A cysteine sits in the middle of the binding site on this OsmC family peroxiredoxin from Chloroflexota, on a helix flanked by nonpolar and aromatic side chains. A helical minibinder of 79 residues is modelled across it. Every structure and change in binding here is a computer prediction, and none is a measurement.

Target: MLAVWTGDWSTMVRLIGGFMSEKVVLRQKSNFDTELWATDPEDAQAQELKPVEHVFALSPYGMLLASLAGCTAVLLTTYARNHQIGLEEVELRLQFDRDFAKDCEHCEEIGDLKEIIAEEIVFKGNLTPEQRKKLLAISRHCPIHRMVSEGIEVRSRVVDA

Starting binder: GLSRRERLLFFIFVTLLQIELGPEVAEKFAKKLAEIDDDDFTDEKVDKAFEDGFDDVMKDPDLAKKAKEFYKKFVKAFS

Here is the predicted structure of the unmutated complex.
Amino acid sequence: MLAVWTGDWSTMVRLIGGFMSEKVVLRQKSNFDTELWATDPEDAQAQELKPVEHVFALSPYGMLLASLAGCTAVLLTTYARNHQIGLEEVELRLQFDRDFAKDCEHCEEIGDLKEIIAEEIVFKGNLTPEQRKKLLAISRHCPIHRMVSEGIEVRSRVVDA
Amino acid sequence: GLSRRERLLFFIFVTLLQIELGPEVAEKFAKKLAEIDDDDFTDEKVDKAFEDGFDDVMKDPDLAKKAKEFYKKFVKAFS
Repeated sequence: MLAVWTGDWSTMVRLIGGFMSEKVVLRQKSNFDTELWATDPEDAQAQELKPVEHVFALSPYGMLLASLAGCTAVLLTTYARNHQIGLEEVELRLQFDRDFAKDCEHCEEIGDLKEIIAEEIVFKGNLTPEQRKKLLAISRHCPIHRMVSEGIEVRSRVVDA
Repeated sequence: GLSRRERLLFFIFVTLLQIELGPEVAEKFAKKLAEIDDDDFTDEKVDKAFEDGFDDVMKDPDLAKKAKEFYKKFVKAFS
């Protein structure tokens, strides 16, 4: 994306600051057949999902999202099979996003915006509301989900040369 | 043992591997995950299941060869 100067720095930052990475969609059937789809990583306004035949076609951020999706999918598909839950396919839609304050009139600093990974899960099949709730709870056991959510501690100190 | 970062990279690697190589690899993980009792479903048991599933992938000569080829690409992409 070429930088476009409009004479208003705050407007320019808002126009370009929303794009984080491609959106990734993973679909896994009960037999573990898996399809991967993504938007164009270089087009912030791309809506079209295109098939991804090899994971290395994704950006590094897209690969992270795909790994989270795949980890969640295999965990859910396996759990459903082992507990006779009628899950025919799980679809995971993932993207980096920002958590805006309720009143954007007070969003004066970039520090007021938190980066998140938005994960939308679609269960296709014959599932009760309780089964859907249980599968959601199980999804949090994915190691990638856990480790990304927990972060890594940074410890800093000043030293003499 | 492995640091948190190294463990995260491992889980990213094995998960991308199962996406790339398909259901036969996914079934190796599923077999180990299915051994976890519902009343003892913990983070540690899930982590172990992925580790043990990957060990089973590497015990299969054909899958191990594909996993080693994938590993070379993975290192290049994340280097």

Each design is made from the current lead, initially the starting binder, and compared with it. Residues belong to the binder unless introduced as the target's.

## Design 1

Q: T15 lies against target S67, G70 and C71, while E27 touches target F32 and forms a salt bridge with target R81. What does T15->S + E27->K do?

A: Computed binding goes up, and this becomes the current lead. S15 still meets target S67 and C71; K27 keeps target F32 but loses the bridge. Serine may fit more easily against the target helix, though either substitution could be responsible.

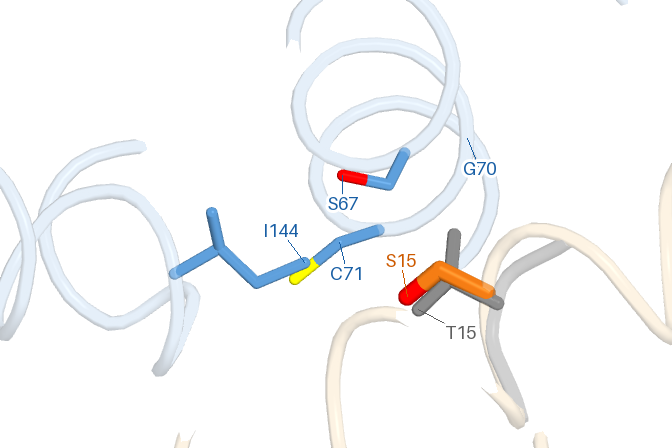
T15->S beside target S67, G70 and C71, with the old side chain gray, the new one orange and target residues blue. Only one of the repeated predictions is pictured each time, with dashes for its possible hydrogen bonds; the text counts only contacts that most of the models share.

## Design 2

Q: L8 touches target I144 and M147, I12 target L64, S67 and I144, and A30 target F32 and T78. How does L8->V + I12->T + A30->P fare?

A: Computed binding drops sharply, and the binder cannot be placed reliably. Proline probably disrupts helix 2, while the other substitutions thin the nonpolar face of helix 1.

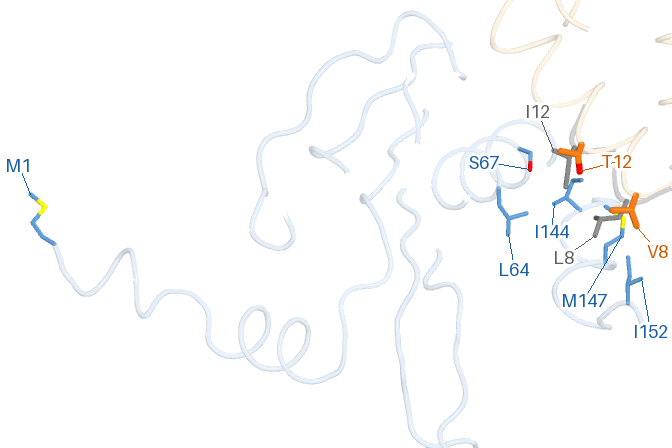
L8->V and I12->T near target L64, S67, I144 and M147.

## Design 3

Q: The backbone of A34 hydrogen-bonds to target N82. Does A34->S matter?

A: Computed binding stays about level, so alanine remains. Serine makes the same bond, which needs no particular side chain.

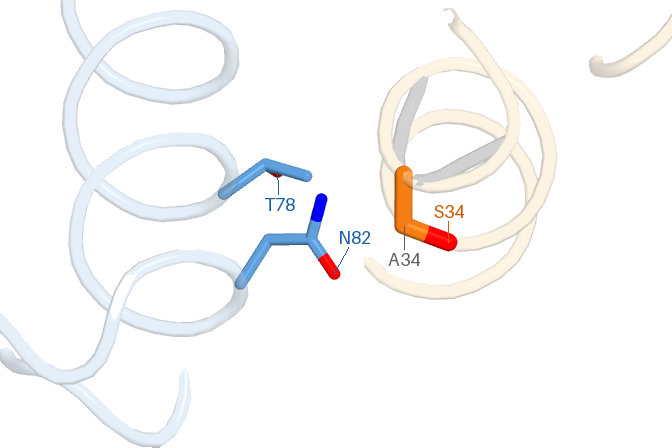
A34->S beside target T78 and N82.

## Design 4

Q: In helix 1, R4 pairs with target E150 and bonds to the backbone of target M147 and G151. L9 has no stable contact, and E20 hydrogen-bonds to target H54 and the target V55 backbone. What follows from R4->F + L9->I + E20->N?

A: Computed binding goes far down. F4 rests against target M147, E150, G151 and I152, N20 only touches target V55, and I9 stays unengaged. Losing polar anchors at both ends of the helix is the likely cost.

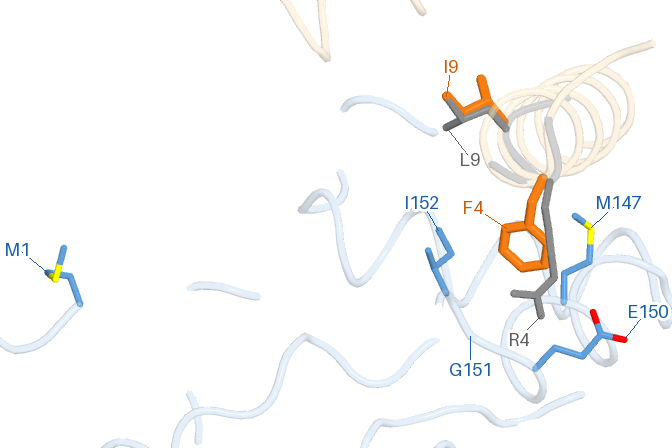
R4->F and L9->I with target M147, E150, G151 and I152.

## Design 5

Q: D47, in helix 3, touches target P143 and pairs with target R146. What comes of D47->E?

A: There is little change in computed binding, and aspartate stays. Glutamate keeps both contacts, suggesting that the salt bridge accepts either length.

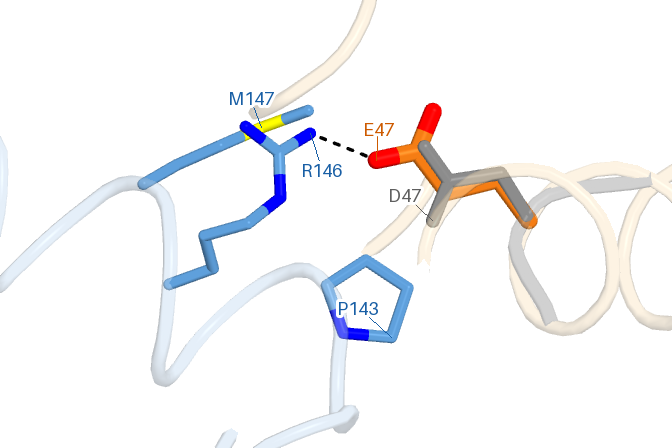
D47->E beside target P143 and R146.

## Design 6

Q: F11 covers target P143, I144 and M147, F29 grazes target V74, and loop residue D38 hydrogen-bonds to target Y79 and touches target H83. What about F11->L + F29->W + D38->L?

A: Computed binding falls steeply, leaving no dependable model of the complex. Tryptophan might crowd helix 2, and leucine cannot supply aspartate's hydrogen bond, but the cause is unresolved.

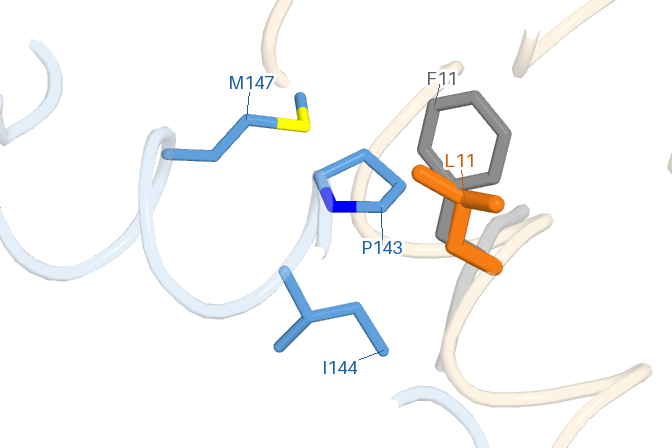
F11->L near target P143, I144 and M147.

## Design 7

Q: L16 nestles among target V55, M63, A66 and S67, A30 meets target F32 and T78, and A34 bonds to target N82. Where does L16->Q + A30->V + A34->S take us?

A: Far down in computed binding, with no trustworthy placement. Since A34->S alone is neutral, suspicion falls on a polar glutamine in a nonpolar hollow, or a branched valine in tight quarters.

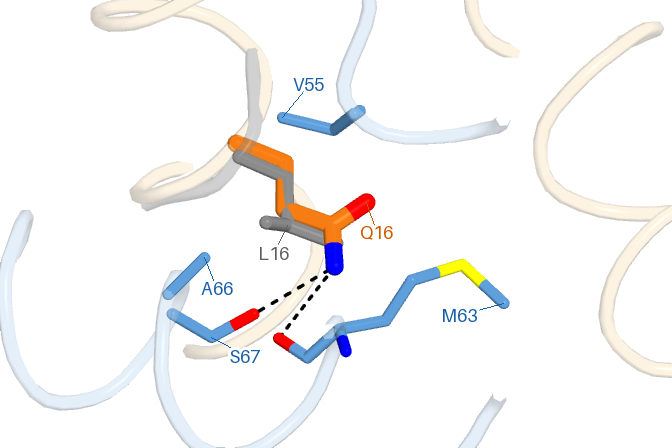
L16->Q among target V55, M63, A66 and S67.

## Design 8

Q: A26, in helix 2, touches only target F32. What happens with A26->F?

A: Computed binding goes up, making this the current lead. The ring reaches target Q28, T34 and V74 as well as F32. It apparently fills space that alanine leaves empty, outweighing a lost hydrogen bond between Q18 and the target G70 backbone.

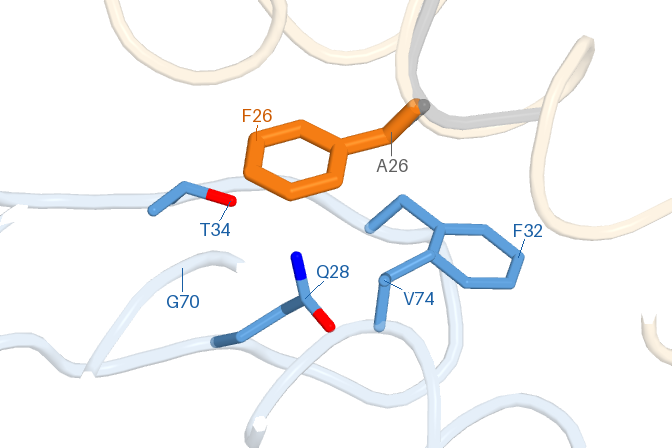
A26->F among target Q28, F32, T34 and V74.

## Design 9

Q: With F26 in place, A34 still bonds through its backbone to target N82. What does A34->S do now?

A: Again computed binding hardly moves, and serine is not adopted. The bond persists, and the hydroxyl finds no new target partner.

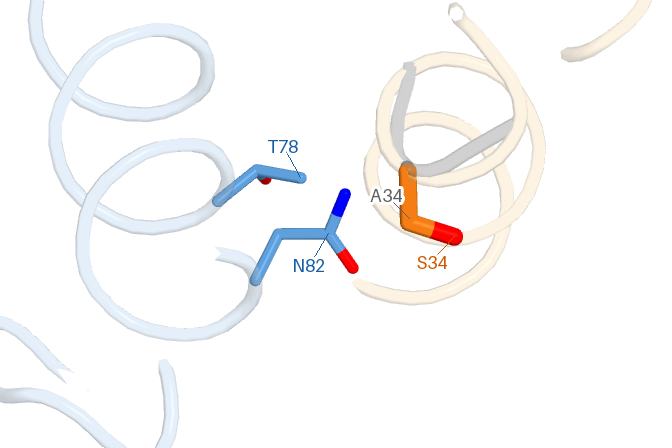
A34->S next to target T78 and N82.

## Design 10

Q: I12 touches target L64, S67 and I144, F54 has no lasting contact, and F70, in helix 4, meets target V55 and F56. How does I12->M + F54->L + F70->V compare?

A: Computed binding rises, and all three substitutions enter the current lead. M12 keeps target L64 and S67, V70 keeps target F56, and L54 remains unengaged. R7 now touches target M147, and S15 hydrogen-bonds to the backbone of target S67 and C71. Helix 1 may seat better, although those bonds also appear in design 4 and so guarantee nothing.

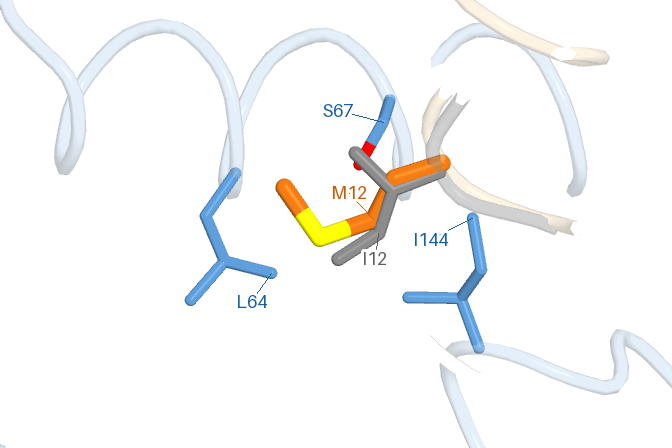
I12->M beside target L64, S67 and I144.

## Design 11

Q: M12 rests on target L64 and S67, loop residue F41 sits among target L75, Y79, I138 and H141, and terminal S79 has no regular partner. What results from M12->A + F41->H + S79->I?

A: A large fall in computed binding. A12 only brushes the target, neither H41 nor I79 holds a contact, and D38 loses target Y79. Vacating two nonpolar patches together probably explains it.

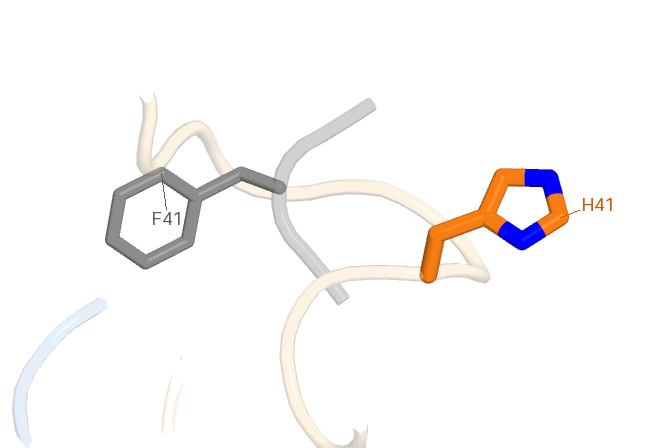
F41->H with the old binder overlaid on the new pose and no target residue near enough to draw.

## Design 12

Q: L16 contacts target V55, M63, A66 and S67, and A30 faces target F32 and T78. What is the effect of L16->A + A30->S?

A: Computed binding goes down. S30 adds a hydrogen bond to target T78, but A16 scarcely reaches target V55 and S67. Together with design 7, this suggests that position 16 needs nonpolar bulk.

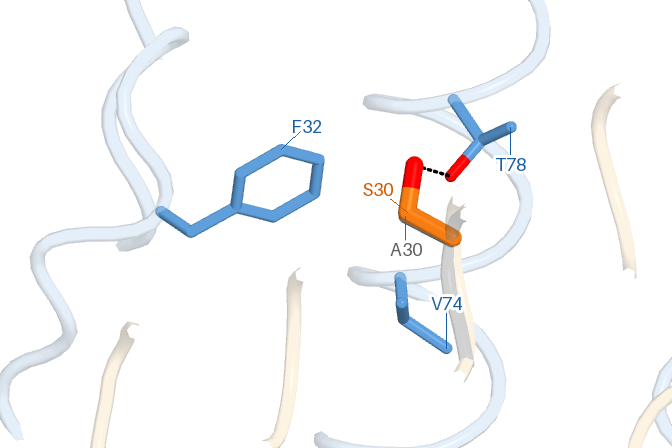
A30->S beside target F32, V74 and T78.

## Design 13

Q: L8 now touches target I144, M147 and V148, while S79 is unengaged. Does L8->I + S79->E shift anything?

A: Computed binding holds roughly steady, and neither substitution is kept. I8 retains only target M147, and E79 finds no partner. V46 and D47 regain target P143, which may compensate.

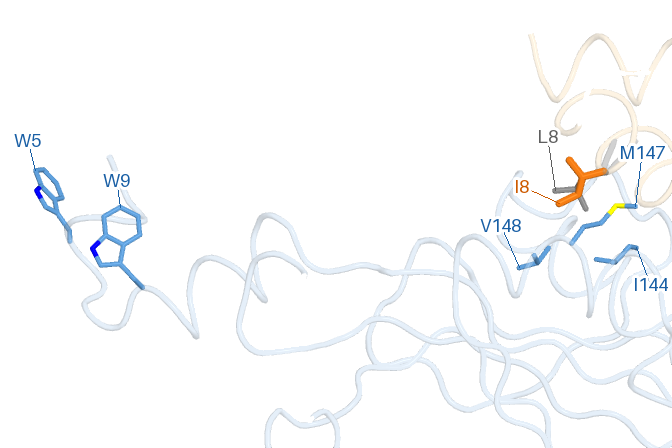
L8->I near target I144, M147 and V148.

## Design 14

Q: F26 lies against target F32, T34 and V74, and S79 holds no contact. How does F26->Y + S79->G turn out?

A: Computed binding declines. The contacts are unchanged and do not explain why. Burying tyrosine's hydroxyl may be costly, but the glycine cannot be excluded.

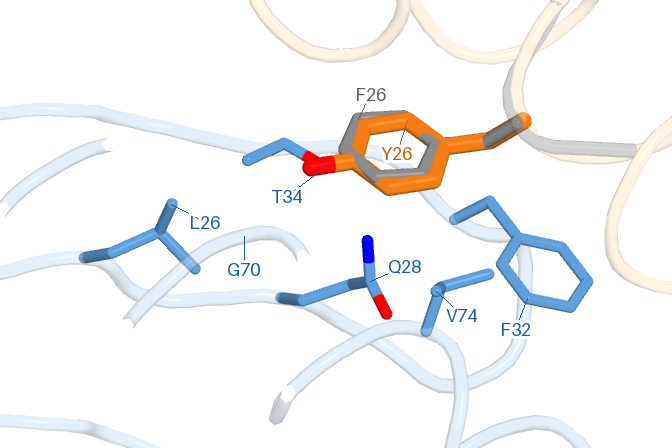
F26->Y among target F32, T34 and V74.

## Design 15

Q: K27 touches target F32, D47 pairs with target R146, and F50, in helix 3, covers target C71, V74 and P143. What does K27->I + D47->W + F50->A bring?

A: Computed binding goes down a long way. I27 still meets target F32, but W47 and A50 have no stable contact, and D43 and V46 lose their links to target H141. Helix 3 seems to loosen without its central ring and that salt bridge.

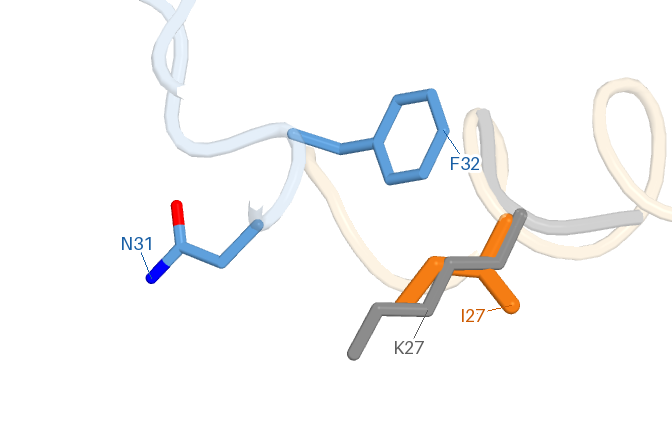
K27->I beside target N31 and F32.

## Design 16

Q: L33 lies on target V74, L75 and T78, D38 engages target Y79 and H83, and D43 bonds to target H141 and pairs with target R146. What about L33->S + D38->S + D43->N?

A: Computed binding is lower. S33 only skims the target, S38 keeps just target H83, and N43 retains the hydrogen bond without the salt bridge. Lost nonpolar surface and lost charge could both contribute.

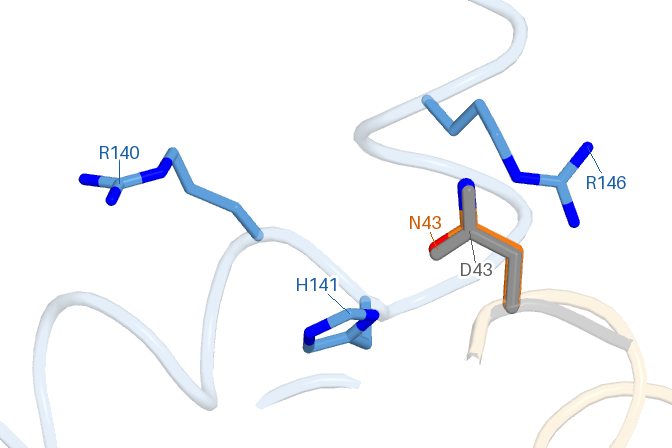
D43->N near target R140, H141 and R146.

## Design 17

Q: F11 rests on target P143, I144 and M147, and E20 bonds to target H54 and V55. What happens with F11->W + E20->K?

A: Computed binding is about the same, so the current lead stands. W11 covers the same residues, and K20 keeps a hydrogen bond to target H54 while losing target V55. That bond, absent in design 4, may matter more than the charge.

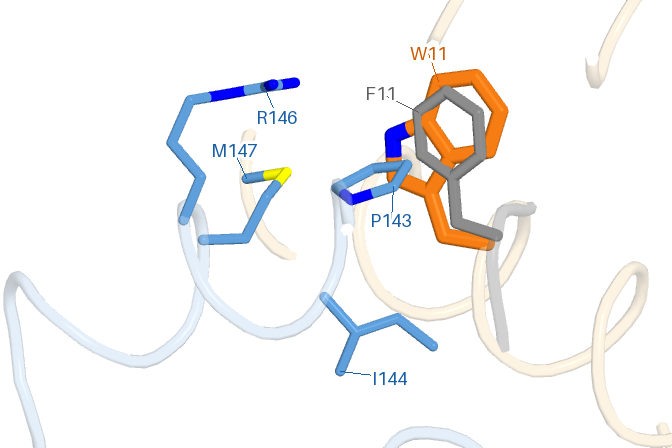
F11->W beside target P143, I144 and M147.

## Design 18

Q: R7 touches target M147 near the like charge of target R146. F11 meets target P143, I144 and M147, and F41 target L75, Y79, I138 and H141. How does R7->E + F11->D + F41->L fare?

A: Computed binding barely changes, and none is carried forward. E7 keeps target M147, D11 target P143 and I144, and L41 target I138 and H141, while D38 loses target Y79. Relief of charge repulsion may offset the lost packing, or these rings may be replaceable.

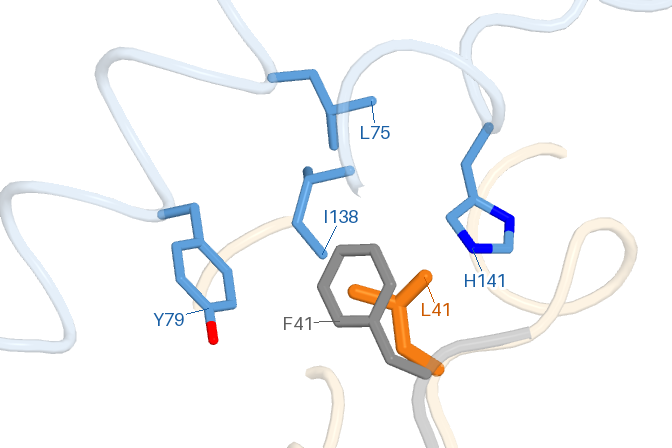
F41->L among target L75, Y79, I138 and H141.

## Design 19

Q: F78, in helix 4, leans on target P60 and M63. What does F78->E do?

A: Computed binding goes down, so phenylalanine stays. E78 makes no lasting contact, presumably because a carboxylate prefers water to this nonpolar patch.

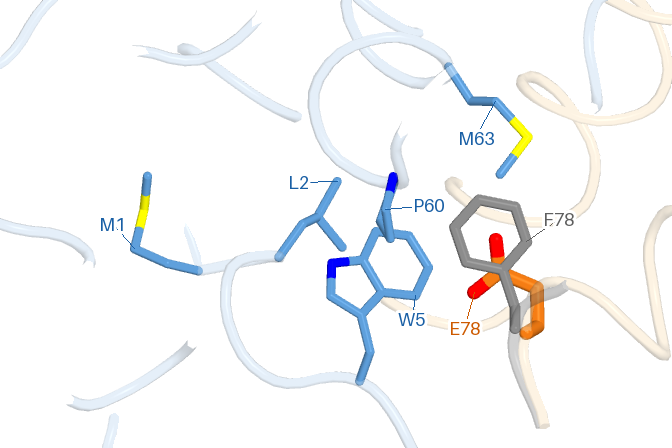
F78->E near target W5, P60 and M63.

## What the target wants

The best overall is design 10, with computed binding far above the start. It carries I12->M + T15->S + A26->F + E27->K + F54->L + F70->V.

Final binder: GLSRRERLLFFMFVSLLQIELGPEVFKKFAKKLAEIDDDDFTDEKVDKAFEDGLDDVMKDPDLAKKAKEVYKKFVKAFS

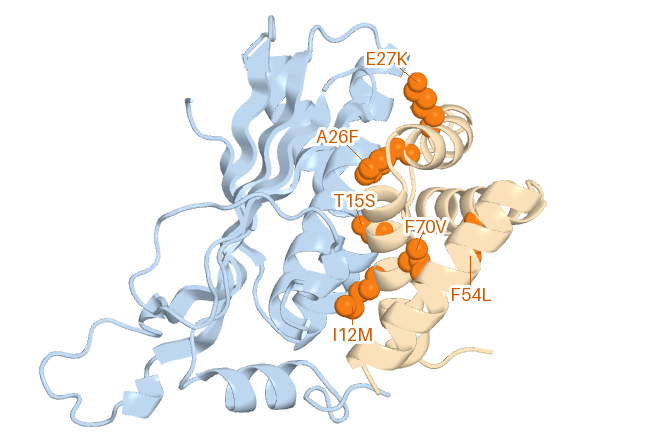
The final complex, with the target pale blue, the binder pale orange and side chains that differ from the start as orange spheres.

The clearest lessons come from single substitutions: the predictions favor phenylalanine over alanine at 26, against target F32, T34 and V74, and over glutamate at 78, against target P60 and M63.

With less certainty, combined substitutions favor a small serine at 15 beside target C71, surrounded by substantial nonpolar side chains at 12, 16, 33 and 50, with another at 41. At the rim, the predictions favor arginine at 4 for target E150, a hydrogen-bonding side chain at 20 that reaches target H54, and acids at 43 and 47 for target R146. Positions 8, 11 and 34 appear more forgiving.

The predictions argue against shrinking the central nonpolar residues or making them polar, putting proline into helix 2, and removing several polar anchors at once.